The target is a pilus formation protein N-terminal domain-containing protein from Burkholderiales, and the sequence used may be just one domain of it. The binder is a nanobody.

Target sequence: MLAFGAPAGAQVGVRNFPSDALRATMVVVQPPEIRMDGRTMRLSPGARIFGTTNTVVLSASLVGQELTVNFVADGLGHAHQVWILTPAEAAEKRPRAGDQRNWRTSADGAN

Starting nanobody: QVQLQESGGGLVQPGGSLRLSCAASGTISSDDIMGWYRQAPGKERELVASILPRDRTYYAESVEGRFTISRDNVKNTLYLQMNSLKPEDTAMYYCRDRDRGSWGQGTQVTVSS

The site combines target strand residues V27, V28, V29, Q30, E33 and R35 with loop residues D37, G38 and V63 through E66, so it offers both nonpolar surface and charges of either sign. Numbering is sequential along each chain, not by an antibody scheme.

Every structure and outcome here comes from computation, not from an assay. Each mutant is made from, and compared with, the best design so far, called the working design.

## R98H in CDR3

Judged against the starting design, R98H confers improved predicted binding. The binder's R98 lies against target E66 and forms a salt bridge with it. Histidine keeps that contact, with a hydrogen bond in place of the salt bridge, and also meets target T25 and V27. The added contact plausibly outweighs the lost charge, especially as binder R96 already pairs with E66. This mutant becomes the working design.

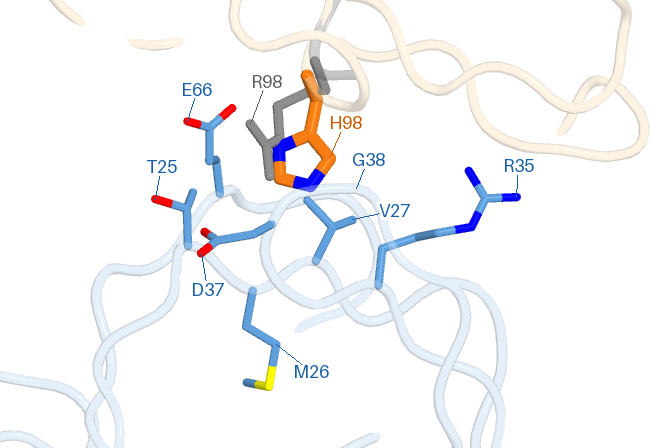
R98H near target T25, V27 and E66, with the old side chain in gray, the new one in orange and target residues in blue. Each close-up shows one of several predicted models, with close polar atoms joined by dashes; the text follows the consensus of the predictions, so the two can differ.

## L52V in CDR2

With L52V in place, the binder is predicted to underperform the working design. Leucine rests on target G64, whereas the shorter valine only grazes V27, V29 and G64. Glycine has no side chain to offer, so the binder probably needs leucine's reach. A new contact between framework L47 and target Q65 does not compensate, and L52 stays.

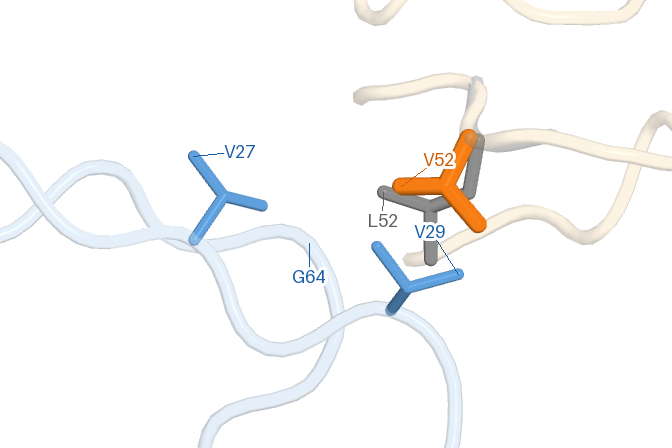
L52V near target V27, V29 and G64, with the old binder laid onto the new pose.

## I33V/R56S in CDR1 and CDR2

For this binder, I33V/R56S helps predicted binding. Valine at 33 keeps isoleucine's contacts with target V27 and R35. Binder R56, which hydrogen-bonds to target Q30 and the V29 backbone in the starting design, only brushes them by this stage, and serine makes no lasting contact. Shedding a long, underused side chain may help, but this mutant cannot separate the two substitutions. Both are carried forward.

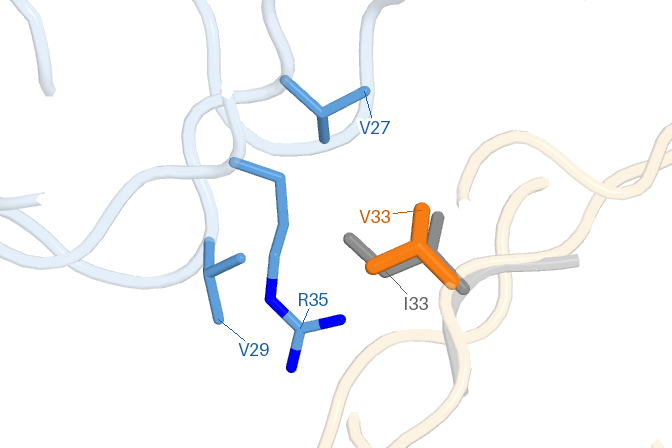
I33V beside target V27, V29 and R35.

## P53T in CDR2

Against the working design, the P53T mutant loses heavily on predicted affinity. Proline sits against target V29, and with threonine the complex cannot be modelled reliably. Proline supplies a nonpolar ring and restrains the loop backbone, and either role could matter. P53 is retained.

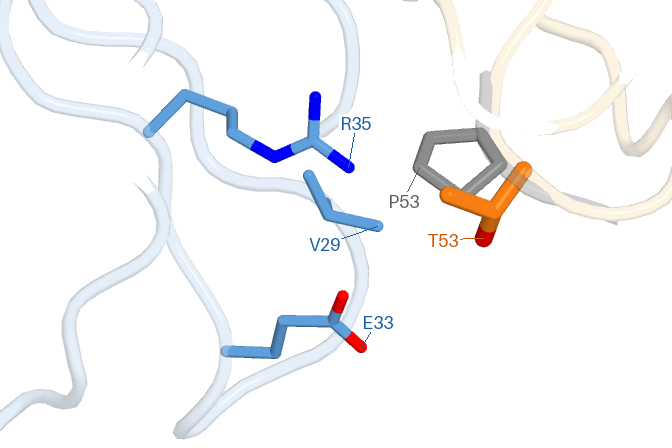
P53T near target V29, E33 and R35, with the mutant laid onto the earlier design's pose.

## V33T in CDR1

Judged against the working design, V33T confers greatly diminished predicted binding. Valine contacts target V27 and R35, while the mutant has no dependable binding geometry. Threonine is nearly the same shape, with a hydroxyl replacing a methyl, so polarity is the likely problem next to V27. Valine stays.

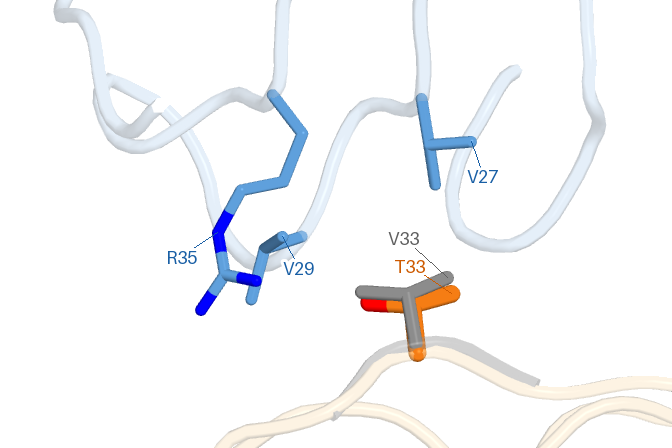
V33T near target V27, V29 and R35, with the mutant superposed on the earlier pose.

## R96Q in CDR3

With R96Q in place, the binder is expected to fall far short of the working design. Arginine forms a salt bridge with target E66. Glutamine can hydrogen-bond but carries no charge, and the mutant's placement on the target is uncertain. With histidine now at binder position 98, E66 probably depends on R96 as its positive partner. R96 is kept.

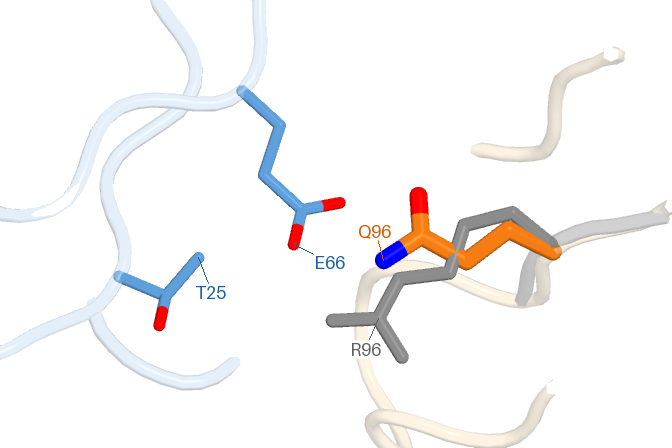
R96Q near target T25 and E66, with the mutant laid onto the earlier pose.

## R54H in CDR2

For this binder, R54H severely hinders predicted binding. The salt bridge from R54 to target E33 disappears, leaving histidine with only a glancing contact to target Q30. Shorter and mostly neutral, histidine seems to lack the reach and charge that E33 calls for. The working design keeps R54.

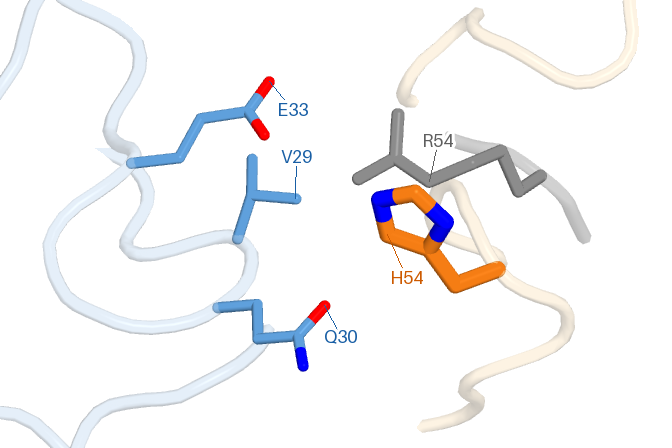
R54H beside target V29, Q30 and E33.

## V33I/R54M in CDR1 and CDR2

Against the working design, the V33I/R54M mutant loses by a wide margin on predicted affinity, and no trustworthy pose emerges. Isoleucine has already been accommodated against target V27 and R35 in the starting design, whereas uncharged methionine cannot replace the salt bridge to target E33. That makes R54M the likelier cause, though the pair does not isolate it. Neither is adopted.

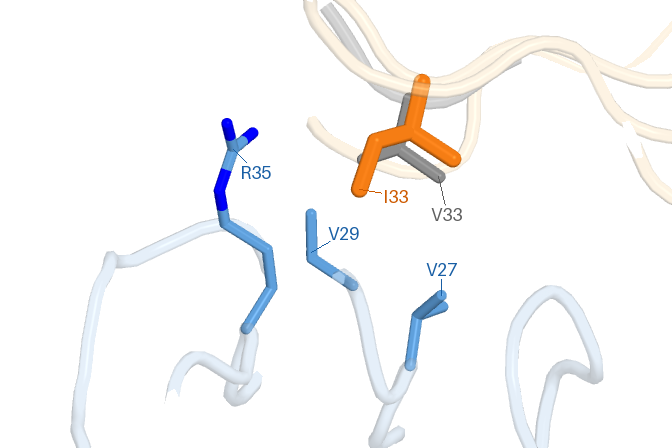
V33I beside target V27, V29 and R35.

## D31W in CDR1

Judged against the working design, D31W confers much weaker predicted binding. Here the binder's D31 holds target R35 through both a backbone hydrogen bond and a salt bridge. Tryptophan removes the charge and adds a bulky ring, and either change might explain why the mutant cannot be placed with confidence. D31 remains.

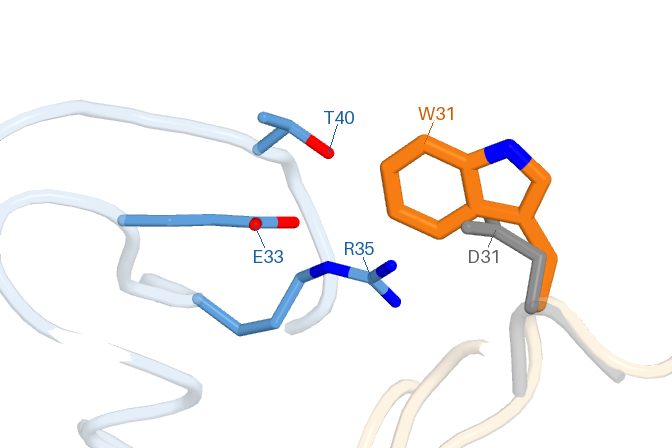
D31W near target E33, R35 and T40, with the mutant superposed on the earlier pose.

## H98M in CDR3

With H98M in place, the binder is predicted to outperform the working design. Methionine gives up histidine's hydrogen bond to target E66 and its contact with T25, but still lies against V27 and E66. The lost contacts do not explain a gain. A flexible nonpolar chain may simply fit better over V27 and the aliphatic part of E66. M98 joins the working design.

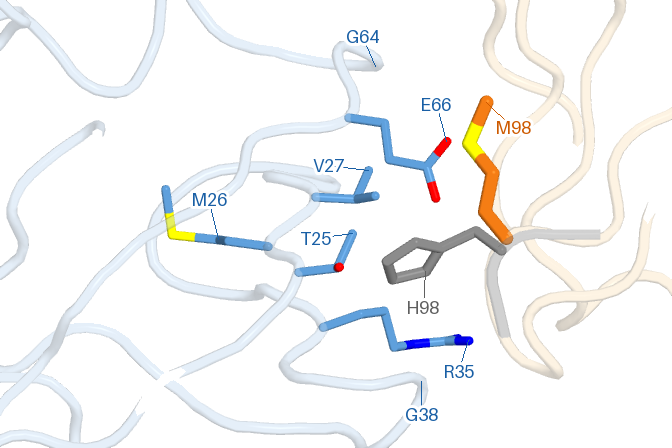
H98M among target residues including T25, V27 and E66.

## D99L in CDR3

For this binder, D99L greatly hinders predicted binding. Aspartate forms a salt bridge with target R35 and rests on G38. Leucine touches both but cannot pair with the charge. The losses spread: binder D31 drops its backbone hydrogen bond to R35, V33 loses R35, and M98 loses target V27. The salt bridge may therefore position R35 for neighboring contacts. D99 stays.

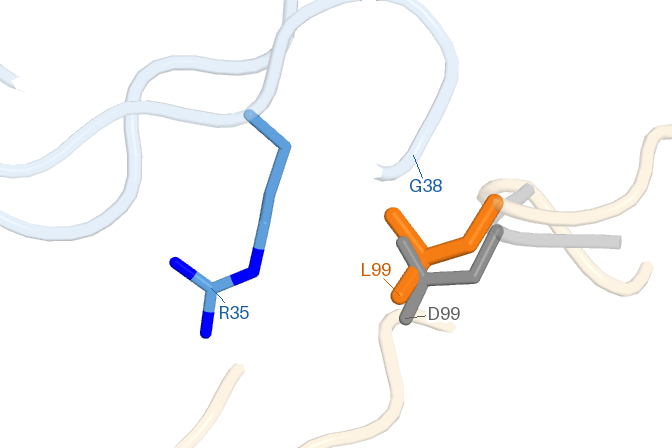
D99L beside target R35 and G38, with the old binder laid onto the new pose.

## Y58K in CDR2

Against the working design, the Y58K mutant roughly ties on predicted affinity. Tyrosine covers target G64 and Q65, while lysine contacts V63 instead. The aromatic ring appears dispensable, perhaps because lysine's long chain makes a comparable contact on the same loop. With no clear gain, Y58 is retained.

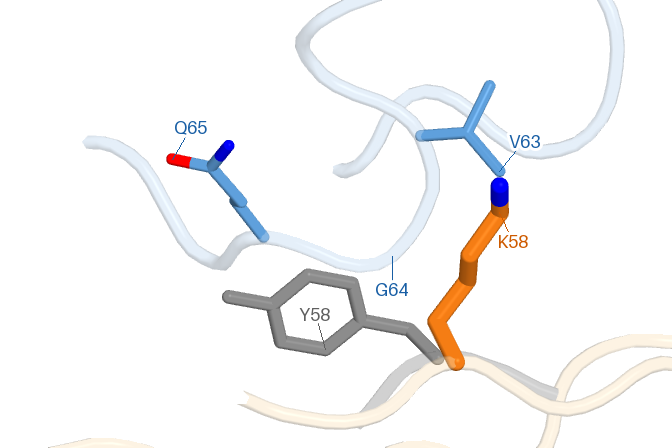
Y58K beside target V63, G64 and Q65.

## D99Y in CDR3

Judged against the working design, D99Y confers sharply diminished predicted binding. Tyrosine keeps the contact with target G38 but not the salt bridge to R35. As with leucine, binder V33 loses target R35 and M98 loses target V27. Two different uncharged, larger residues do similar damage, which points to a need for a compact acid. D99 is kept again.

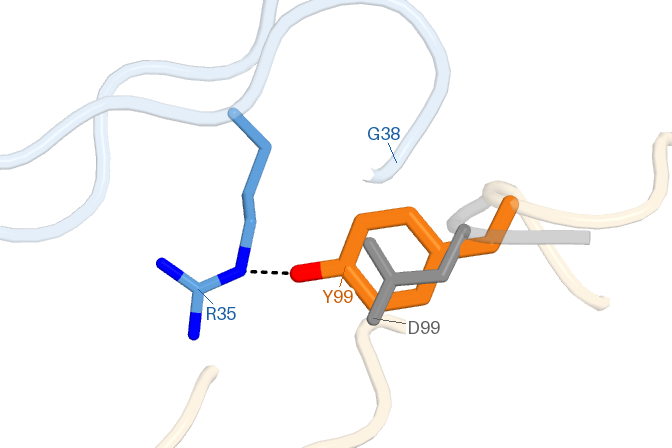
D99Y beside target R35 and G38.

## S50N in CDR2

With S50N in place, the binder is predicted to underperform the working design by a large margin. Serine and asparagine both hydrogen-bond to the backbone of target G64, and binder M98 even gains a contact with target T25. The contacts do not account for the drop, although the larger amide could be crowded so near the target backbone. S50 stays.

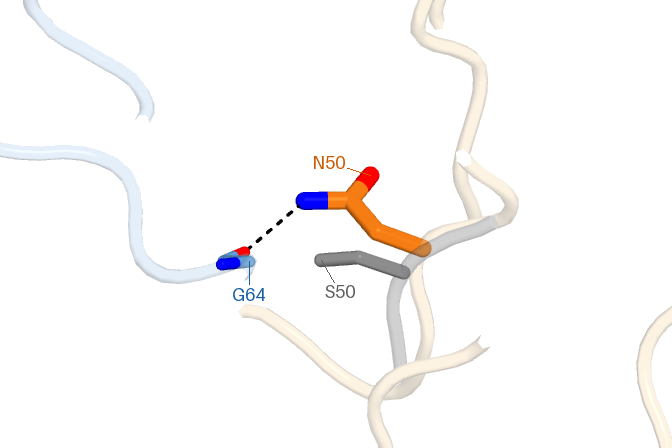
S50N beside target G64.

## L52G/Y58F in CDR2

For this binder, L52G/Y58F strongly hinders predicted binding, and the pose becomes unreliable. Glycine removes the leucine side chain that rests on target G64 and may loosen the loop. Phenylalanine keeps the ring that covers G64 and Q65, losing only its hydroxyl. Given the L52V and Y58K results, L52G is the stronger suspect, but it is not tested alone. Both are discarded.

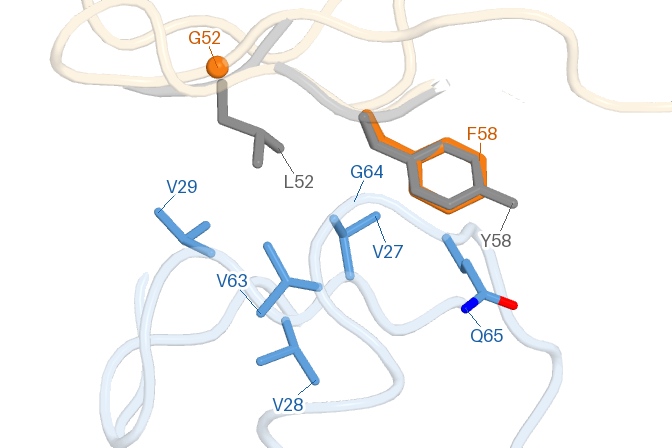
L52G/Y58F near target V29, V63, G64 and Q65, with the mutant laid onto the earlier pose.

## P53R/R54K in CDR2

Against the working design, the P53R/R54K mutant loses badly on predicted affinity, with no credible placement on the target. Arginine replaces the proline lying against target V29 with a long charged chain. Lysine keeps the charge that pairs with target E33 but has less reach and a different hydrogen-bonding geometry. Since P53T is damaging alone, losing proline could be enough, and lysine's suitability remains open. Neither substitution is kept.

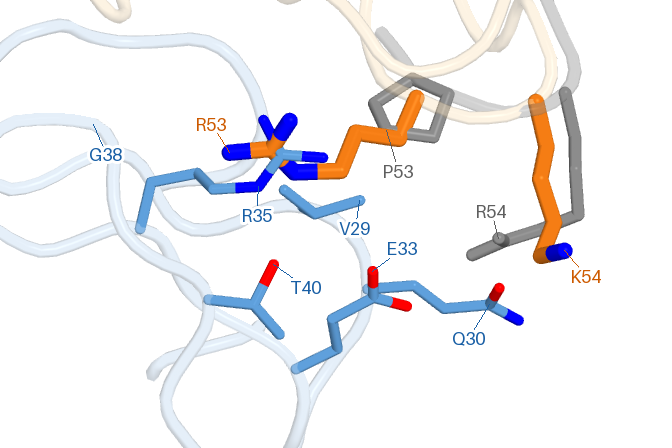
P53R/R54K near target V29, Q30, E33 and R35, with the mutant superposed on the earlier pose.

## V33I in CDR1

Judged against the working design, V33I confers essentially no change in predicted binding. Both residues contact target V27 and R35, and binder L52 picks up target V29 and V63 without clear benefit. Although the background now includes M98, this tie suggests that R56S drives the gain from I33V/R56S, and that R54M drives the loss from V33I/R54M. V33 stays.

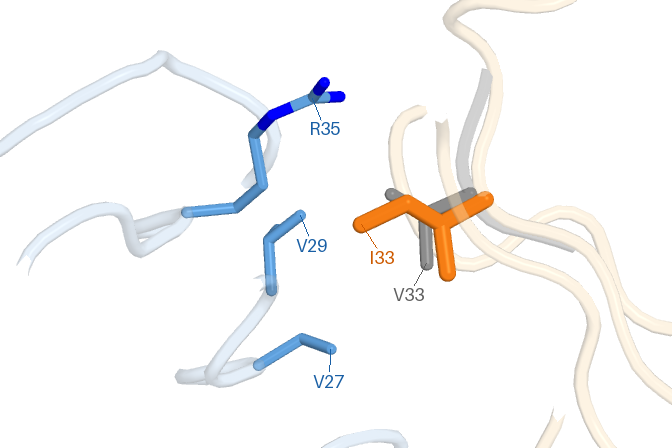
V33I beside target V27, V29 and R35.

## L52F in CDR2

With L52F in place, the binder is predicted to fall well below the working design. Phenylalanine extends leucine's contact with target G64 to V29 and V63, but the pose shifts. Framework L47 gains target G64, while binder V33 loses target V27 and Y58 loses target Q65. The ring seems to make room for itself at its neighbors' expense. With valine also worse, leucine looks the best-sized residue tried here, and it is retained.

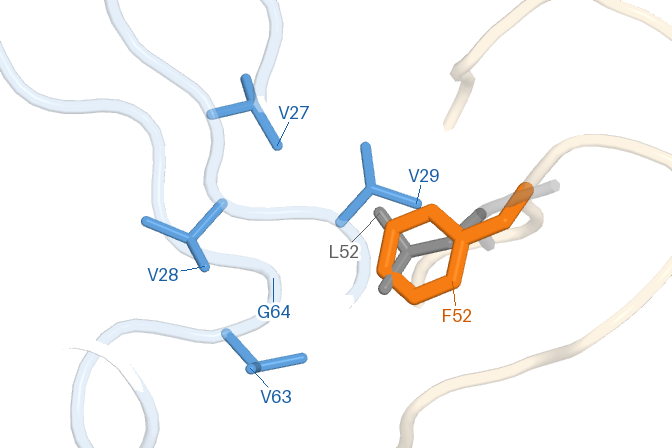
L52F beside target V27, V29, V63 and G64.

## The resulting design

The best design overall is the one reached with H98M, carrying I33V/R56S/R98M relative to the start. Its predicted binding is far better than the starting nanobody's, and its interface is modelled with confidence.

Final sequence: QVQLQESGGGLVQPGGSLRLSCAASGTISSDDVMGWYRQAPGKERELVASILPRDSTYYAESVEGRFTISRDNVKNTLYLQMNSLKPEDTAMYYCRDMDRGSWGQGTQVTVSS

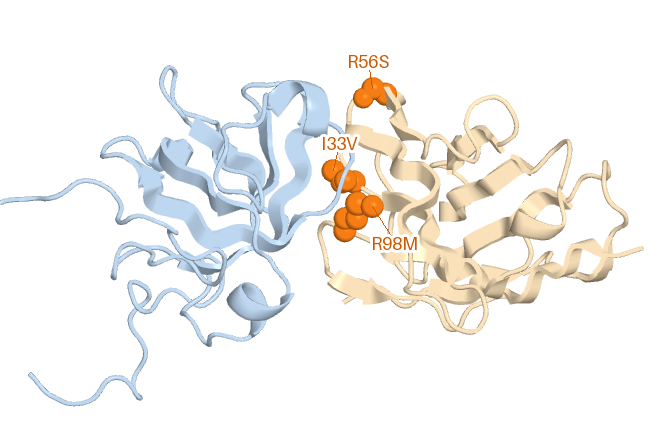
The whole final complex, with the target in pale blue, the binder in pale orange and the side chains that differ from the start as orange spheres.

## What the target wants

The predictions favor a charged partner for each of the target's E33, R35 and E66: binder R54, D99 and R96, respectively. Binder D31 also engages R35 and is best left in place. Framework Y37 hydrogen-bonds to target E66 and L47 contacts Q65, though neither is varied.

Between these charges, the predictions favor nonpolar side chains of matched size. Target V27 suits valine or isoleucine at binder position 33 and methionine at 98, target V29 suits proline at 53, and target G64 suits leucine at 52, with the small S50 hydrogen-bonding to its backbone. There is more freedom at binder position 58, which accepts tyrosine or lysine, and at 56, which needs no target contact.

The changes predicted to do harm are removing the charge at binder positions 54, 96 or 99, adding a hydroxyl at 33, replacing P53, adding bulk at 31 or 50, and making 52 smaller or larger. Extra contacts are of little use if they displace existing ones, and not every salt bridge is needed: with R96 serving target E66, the predictions prefer methionine to arginine at 98.